The target was YedF, a bacterial sulfurtransferase-like protein of selenium metabolism. Its binding site combined helices rich in charged side chains, many of them acidic, with a loop leading into a hydrophobic strand. The binder was a nanobody of 122 residues, numbered here sequentially rather than by an antibody scheme.

Target sequence: MNPTKDNKKAVVLVFKGKGMGITNAQELKEKLANTFLTLLSGSNTLPKAICFYTDGVHLICQGSPILDILKDLEEKGVTLIACKTCLDYFNILDKVEVGIVGGMPDIISALWQADLVIEV

Starting nanobody sequence: EVQVVESGGGLVQPGGSLRLSCAASGFTSSFSDYRIGWYRQAPGNQHERVAIIYRSGSPEYPDSVKGRFTISRDNAKNTGYLQMNSLKSEDTAVYYCATFSLYISDPKREYWGQGTQVTVSS

Predicted structure:
């Protein structure tokens, strides 16, 4: 008779950069992103979606150091949405490996339906 | 008019091999813009993914079939394949090919075949 908050909580993550945090230490950003997502993958409460825009779109493309964990999350039902405009700007649309390519309306929809948005 | 059709199923003894094919047609975009997956369903169970192959040709398998099954694709022929070796009785199921669009704007992001029966039995 009590709702389970975990079952109703729609968490959306946002990656704006090539990893977690803001730093010139690119290897650290990549390592932390991998650790963070790996621990989420092992939890009973997964994010509903992860949105990627600006530099973050590189993370879902061939050569990304976090592709394996992103594929695992997608298999577990996490929606991975990458911004088409950003992919076109960087000329890497043909390099997309994981996730789904969407427009700004799709990203807005995911963010507006979220109970919690976490910029990583 | 998108069609995905499986073939190659049948009856085989334990330890045997089968090669399944997944012929796709009617797509308006490049076949390379789709991921190809193979799923199986035994009676009373939910679908289990047994292989997926990404745009780059990178494959993934669950532990239950890793080392025995090999997924591949031929984009020029709009065809995916599943080579199944060292088959066991627990591999008995209907096998489905599925294609998954890269683009969220595709009105049907998933296209599934009708399935092909694989029976592993002495």
């Amino acid at each position: 008779m009590n709702p389970t908050k975990d079952n109703k909580k729609a968490v959306v993550l946002v990656f704006k950069g090539k990893g977690m945090g803001i730093t010139n230490a690119q290897e650290l950003k990549e390592k932390l992103a991998n650790t963070f997502l790996t621990l989420l993958s092992g939890s009973n409460t997964l994010p509903k979606a992860i949105c990627f825009y600006t530099d973050g779109v590189h993370l879902i493309c061939q050569g990304s150091p976090i592709l394996d964990i992103l594929k695992d999350l997608e298999e577990k039902g996490v929606t991975l949405i990458a911004c088409k405009t950003c992919l076109d700007y960087f000329n890497i649309l043909d390099k997309v490996e994981v996730g789904i390519v969407g427009g700004m309306p799709d990203i807005i929809s995911a963010l507006w339906q979220a109970d919690l948005v976490i910029e990583v | 008019e998108v069609q995905v059709v499986e073939s190659g199923g049948g009856l085989v003894q334990p330890g045997g091999s089968l090669r399944l094919s997944c012929a796709a047609s009617g797509f308006t975009s490049s076949f390379s813009d789709y991921r190809i997956g193979w799923y199986r369903q035994a009676p009373g169970n939910q679908h289990e993914r047994v292989a997926i192959i990404y745009r780059s040709g990178s494959p993934e398998y669950p532990d239950s079939v890793k080392g025995r099954f090999t997924i591949s694709r031929d984009n020029a022929k709009n065809t995916g394949y599943l080579q199944m070796n060292s088959l066991k009785s627990e591999d008995t199921a209907v096998y489905y090919c599925a294609t998954f669009s890269l683009y969220i704007s595709d009105p049907k992001r998933e296209y599934w075949g009708q399935g092909t029966q694989v029976t592993v039995s002495s």

In the starting complex, Arg35 of the nanobody's CDR1 formed a salt bridge with target Glu74, and framework Arg49 formed another with target Glu75. CDR2 spanned the surface from target Lys71 to Asp94 and Glu97, while CDR3 lay along the target strand from Ile100 to Gly102. All structures and binding changes described here were computed predictions, not experimental observations. Each round compared one mutation with the parent sequence, meaning the best design up to that point.

The first round tested R55V, and the conclusion was that predicted binding deteriorated. Arg55 in CDR2 had hydrogen-bonded to the backbone of target Leu93 and Asp94 while resting against Asp94. Valine, whose side chain cannot donate hydrogen bonds, lay against target Val96 instead. Nanobody Ser56 and Ser58 gained contacts, but Ser56 lost its backbone hydrogen bond to target Glu97. The parent sequence was retained.

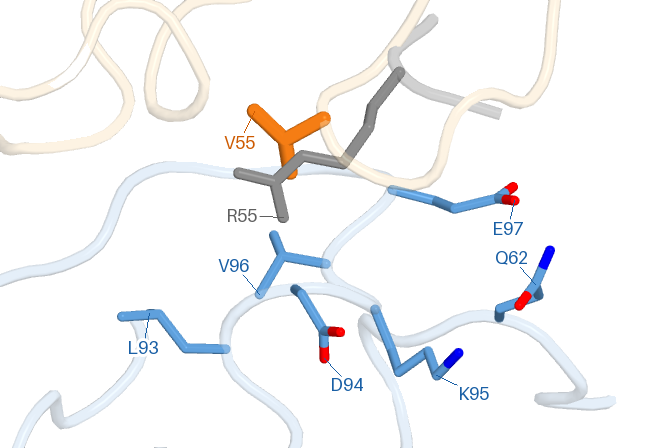
R55V is shown with the old side chain in gray, the new one in orange, and target Gln62 and Leu93 to Glu97 in blue. Only one of the repeated predictions is pictured each time, with dashes for its possible hydrogen bonds; a bond that most other predictions lack is treated as absent in the text.

Swapping in R55D was predicted to leave the nanobody a far weaker binder. The variant could not be placed reliably on the target, so its contacts were unknown. Aspartate could not replace the hydrogen bonds donated by arginine, and its negative charge was plausibly repelled by target Asp94 and Glu97. Arg55 was kept.

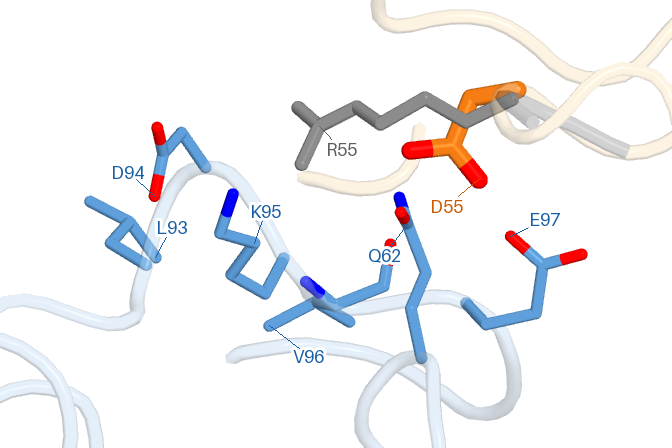
The R55D variant is laid onto the parent's pose, beside target Leu93, Asp94 and Glu97.

When E60D was introduced into the parent sequence, modelled binding was essentially unchanged. Glu60 in CDR2 had touched target Lys71 while sitting near the like charges of target Asp68 and Glu75. The shorter aspartate lost the Lys71 contact and remained close to Glu75, which suggested that the charge mismatch persisted. The mutation was not adopted.

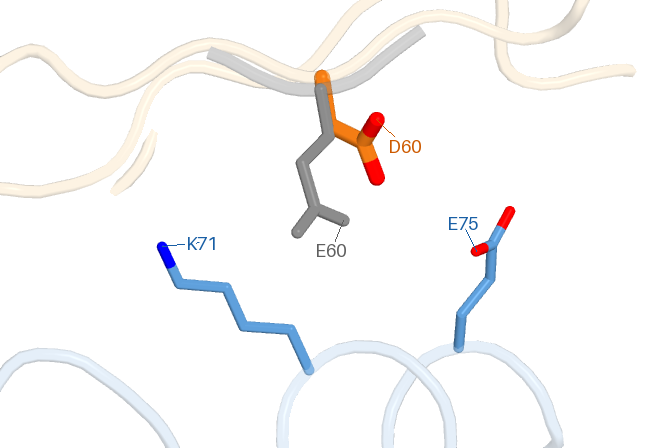
E60D is shown with target Lys71 and Glu75.

R35F was classed by the prediction as strongly affinity-reducing. Phenylalanine in CDR1 exchanged the salt bridge to target Glu74 for packing against target Glu97 and Val98. Elsewhere, nanobody Arg55 lost its hold on target Asp94, and nanobody Arg109 parted from target Ile100. The rigid ring may therefore have unsettled the wider interface, and it was discarded.

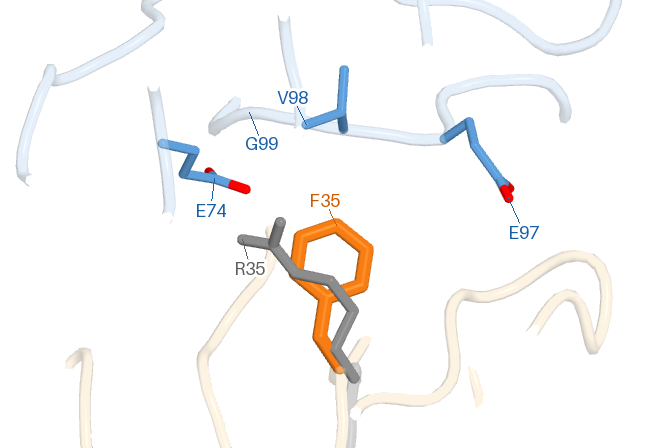
R35F is shown with target Glu74, Glu97, Val98 and Gly99.

With I104A, predicted binding went up. Ile104 in CDR3 had packed against target Ile100, Val101, Gly102 and Asp106, whereas alanine kept only the backbone-to-backbone hydrogen bond with Val101. Meanwhile, nanobody Arg55 gained a hydrogen bond to the backbone of target Val96. Lost packing would not itself explain the gain, but the smaller side chain may have let the nanobody seat more comfortably. I104A entered the parent sequence.

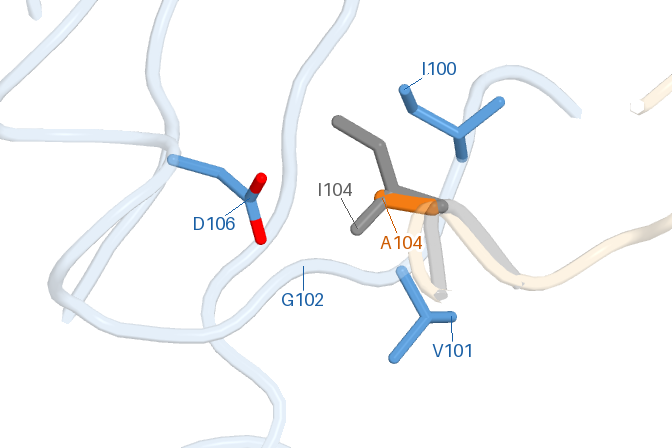
I104A is shown with target Ile100, Val101, Gly102 and Asp106.

The Y54S mutant looked like a large step backward in the prediction. The ring of Tyr54 in CDR2 had lain against target Lys71 and Glu97, and serine offered only a hydrogen bond to Glu97. Nanobody Ser56 also lost its contact with target Gln62 and its backbone bond to Glu97. A new salt bridge from nanobody Glu60 to Lys71 apparently could not compensate, and tyrosine stayed.

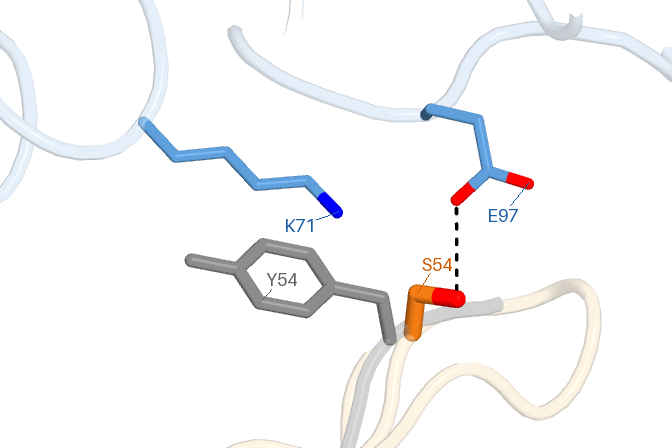
Y54S is shown with target Lys71 and Glu97.

For R35T, the finding was that computed binding deteriorated sharply. Threonine gave up the salt bridge to target Glu74 and made no lasting contact of its own. As with phenylalanine, the disturbance reached CDR2, where Arg55 no longer rested on target Asp94 and, this time, Ser56 lost its backbone bond to target Glu97. The mutation was set aside.

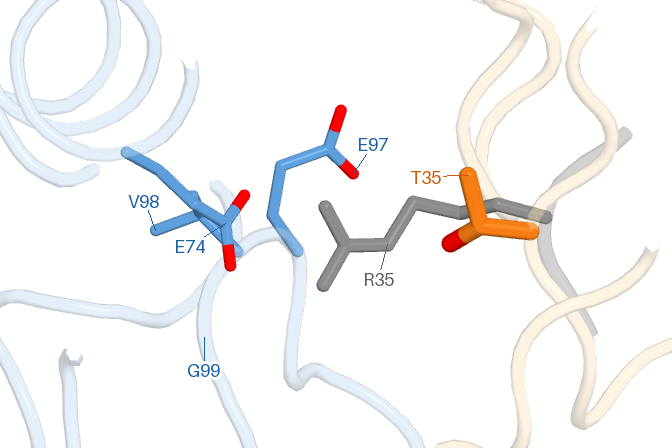
R35T is shown with target Glu74 and Glu97 to Gly99.

Substituting E60R was expected to make the nanobody a stronger binder. Where glutamate had faced the like charges of target Asp68 and Glu75, arginine formed salt bridges with target Asp68, Asp72 and Glu75 and lay along Lys71. Reversing the charge appeared to turn repulsion into attraction, which merely shortening the acid had not done. E60R was carried forward alongside I104A.

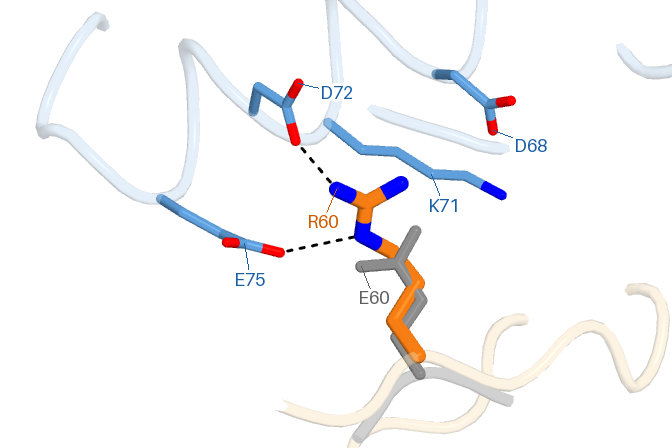
E60R is shown with target Asp68, Lys71, Asp72 and Glu75.

When R60Y was introduced into this new parent sequence, predicted binding was weakened. Tyrosine leaned against target Glu75, but the salt bridges and the contact with target Lys71 disappeared. A large neutral side chain seemed a poor substitute for a positive charge on this acidic helix, so Arg60 remained.

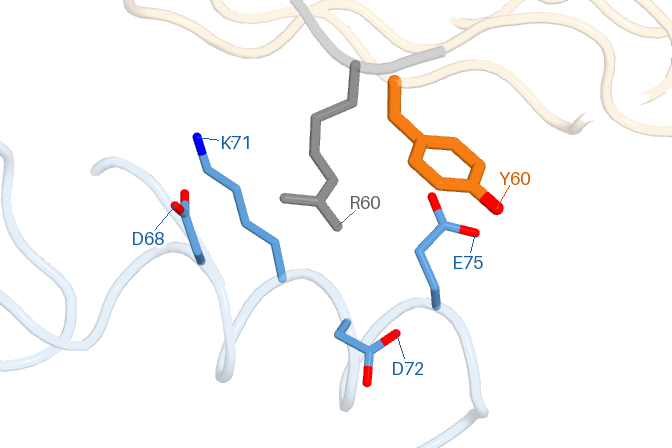
R60Y is shown beside target Asp68, Lys71, Asp72 and Glu75.

The calculation marked Y54M as strongly affinity-reducing. Methionine touched target Lys71 and Glu97 just as tyrosine had, so its contact partners did not explain the drop. Neighbouring nanobody Arg55, however, lost its hydrogen bond and packing with target Asp94. Together with the serine result, this suggested that the aromatic ring helped to position the rest of CDR2. Tyr54 was kept.

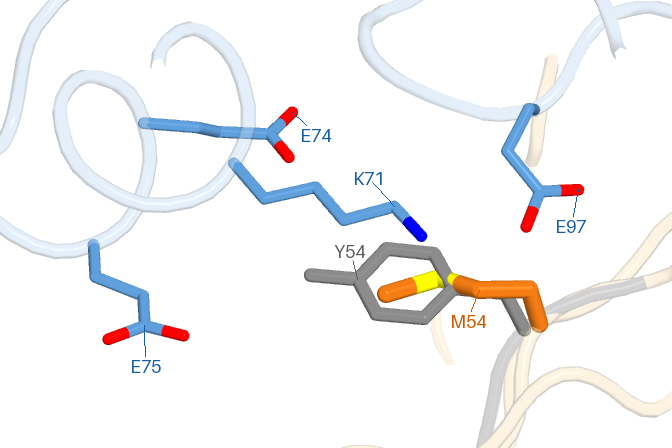
Y54M is shown with target Lys71, Glu74, Glu75 and Glu97.

With A104P, modelled binding went down. Proline added packing against target Ile100 and Val101, but it has no amide hydrogen, and the backbone bond that alanine had made with Val101 was lost. Nanobody Arg109 also lost touch with Ile100. Backbone pairing thus appeared to matter more here than side-chain contact, and alanine was retained.

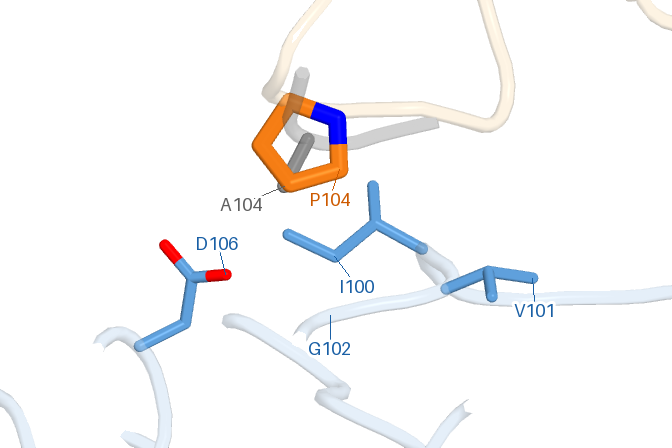
A104P is shown with target Ile100, Val101, Gly102 and Asp106.

The R35N mutant looked about equal to its parent in predicted binding. By this round, nanobody Arg35 bridged to target Glu74, hydrogen-bonded to the backbone of target Glu97 and Gly99, and touched Val98, whereas asparagine only grazed Glu97. These contacts did not account for the tolerance. Unlike phenylalanine and threonine, asparagine left the rest of the interface intact, although it was also tested in a different parent, one carrying Arg60. Arg35 stayed in place.

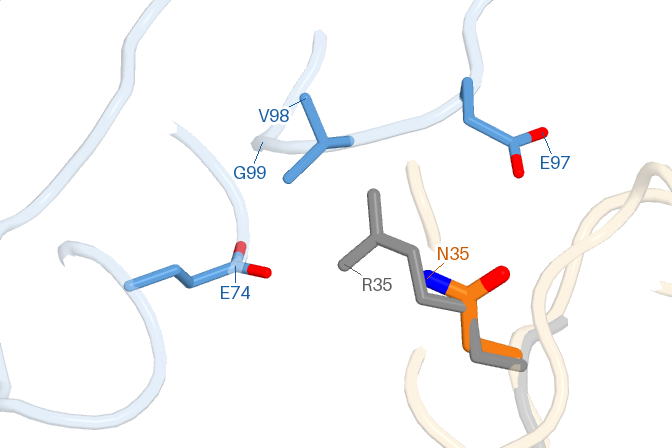
R35N is shown with target Glu74, Glu97, Val98 and Gly99.

The conclusion for L102I was that predicted binding improved. In the current parent, Leu102 of CDR3 had kept its backbone hydrogen bond with target Val101 but no longer showed the packing seen at the start. Isoleucine preserved the bond and fitted against target Val96 and Val101. Its branching next to the backbone, which suits extended strands, may have presented it better to these valines. L102I joined the parent sequence.

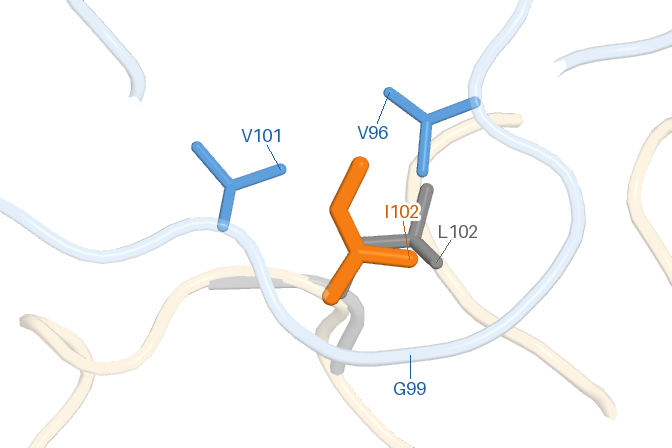
L102I is shown with target Val96, Gly99 and Val101.

Swapping in S56Y was predicted to yield a weaker binder. Ser56 in CDR2 had hydrogen-bonded to target Glu97 through both its backbone and its hydroxyl. Tyrosine still touched target Gln62 and reached the backbone of target Asp94, but it surrendered the bonds to Glu97. A hydroxyl close to the main chain probably suited that carboxylate better, and serine was kept.

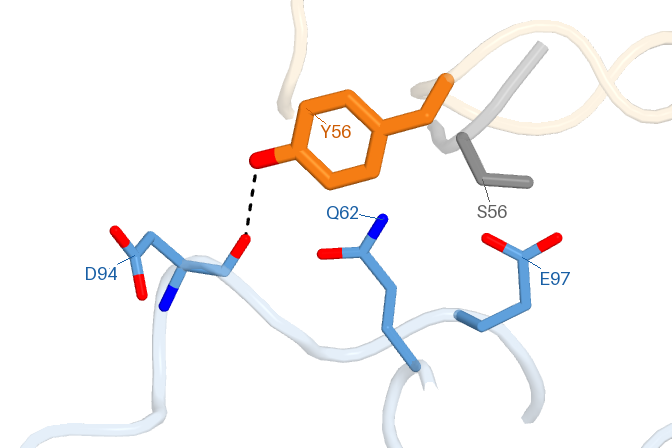
S56Y is shown with target Gln62, Asp94 and Glu97.

When R55I was introduced, computed binding was weakened. Arginine's hydrogen bonds to the backbone of target Leu93, Asp94 and Val96 gave way to a glancing contact with Val96. Nanobody Ser56 lost its backbone bond to target Glu97, and nanobody Ile102 lost its packing. As with valine, a hydrophobic side chain seemed unable to satisfy this stretch of target backbone, and the parent was unchanged.

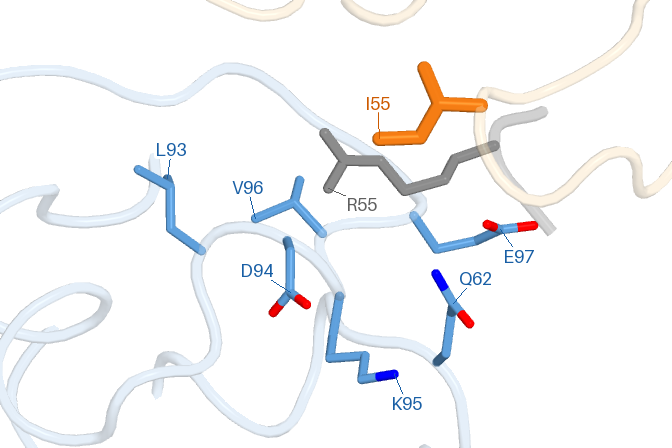
R55I is shown with target Gln62 and Leu93 to Glu97.

I102A was classed as affinity-reducing in the prediction. Alanine maintained the backbone bond with target Val101 but lost isoleucine's packing against Val96 and Val101, and nanobody Arg35 lost contacts with target Glu97 and Val98. Hydrophobic bulk therefore seemed useful here, in contrast to nanobody position 104. Ile102 was retained.

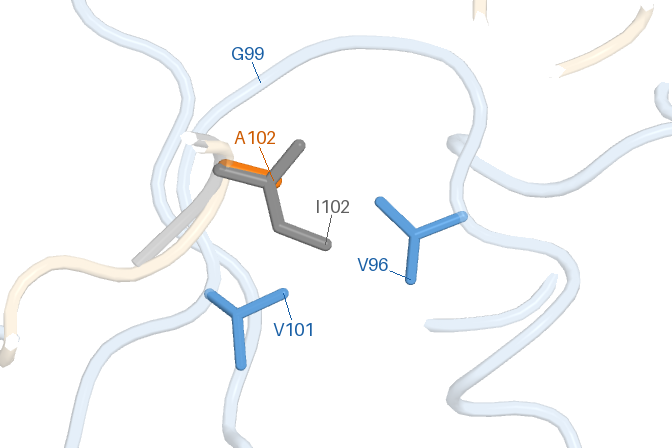
I102A is shown beside target Val96, Gly99 and Val101.

With R60T, expected binding went down. In this parent, nanobody Arg60 lay along target Lys71 and formed salt bridges with target Asp72 and Glu75. Threonine managed only a hydrogen bond to Glu75. Like the tyrosine result, this pointed to a preference for positive charge, and arginine was kept.

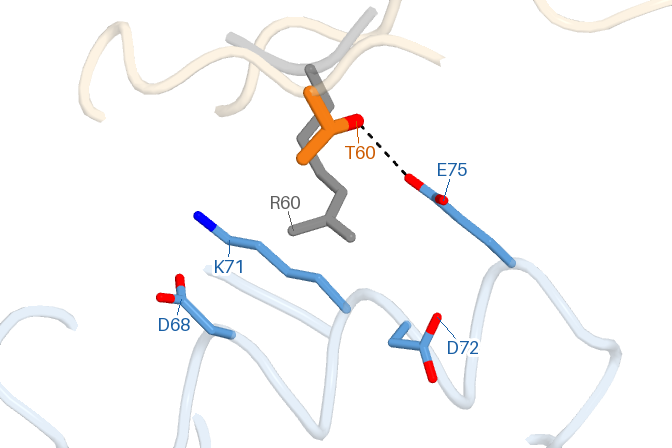
R60T is shown with target Asp68, Lys71, Asp72 and Glu75.

The best design overall carried E60R, L102I and I104A. It was predicted to bind far better than the starting nanobody, and its interface was modelled with confidence.

Final nanobody sequence: EVQVVESGGGLVQPGGSLRLSCAASGFTSSFSDYRIGWYRQAPGNQHERVAIIYRSGSPRYPDSVKGRFTISRDNAKNTGYLQMNSLKSEDTAVYYCATFSIYASDPKREYWGQGTQVTVSS

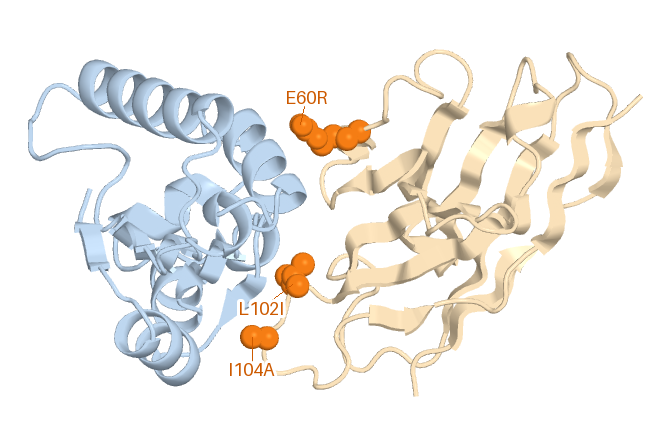
The final complex is shown with the target in pale blue, the nanobody in pale orange, and the side chains changed by E60R, L102I and I104A as orange spheres.

Taken together, the predictions favored a binder that met the acidic helix of YedF with positive charge, through Arg60 against target Asp72 and Glu75, accompanied by the unvaried framework Arg49. Elsewhere in CDR2, they favored aromatic Tyr54 against target Lys71 and Glu97, the long hydrogen-bond donor Arg55 against the target backbone around Asp94, and small, polar Ser56 beside target Glu97. In CDR3, they favored backbone pairing with target Val101, with a branched hydrophobic isoleucine at position 102 and a small alanine at 104. At nanobody position 35, arginine engaged target Glu74, although the tolerance of asparagine suggested that this salt bridge was not always required.

The predictions disfavored acidic side chains at nanobody positions 55 and 60, as well as the neutral replacements tried at both. They also argued against tyrosine at 56, alanine at 102, and either the bulk of isoleucine or the missing amide hydrogen of proline at 104. The largest predicted losses came from aspartate at 55, phenylalanine or threonine at 35, and removal of the aromatic ring at 54.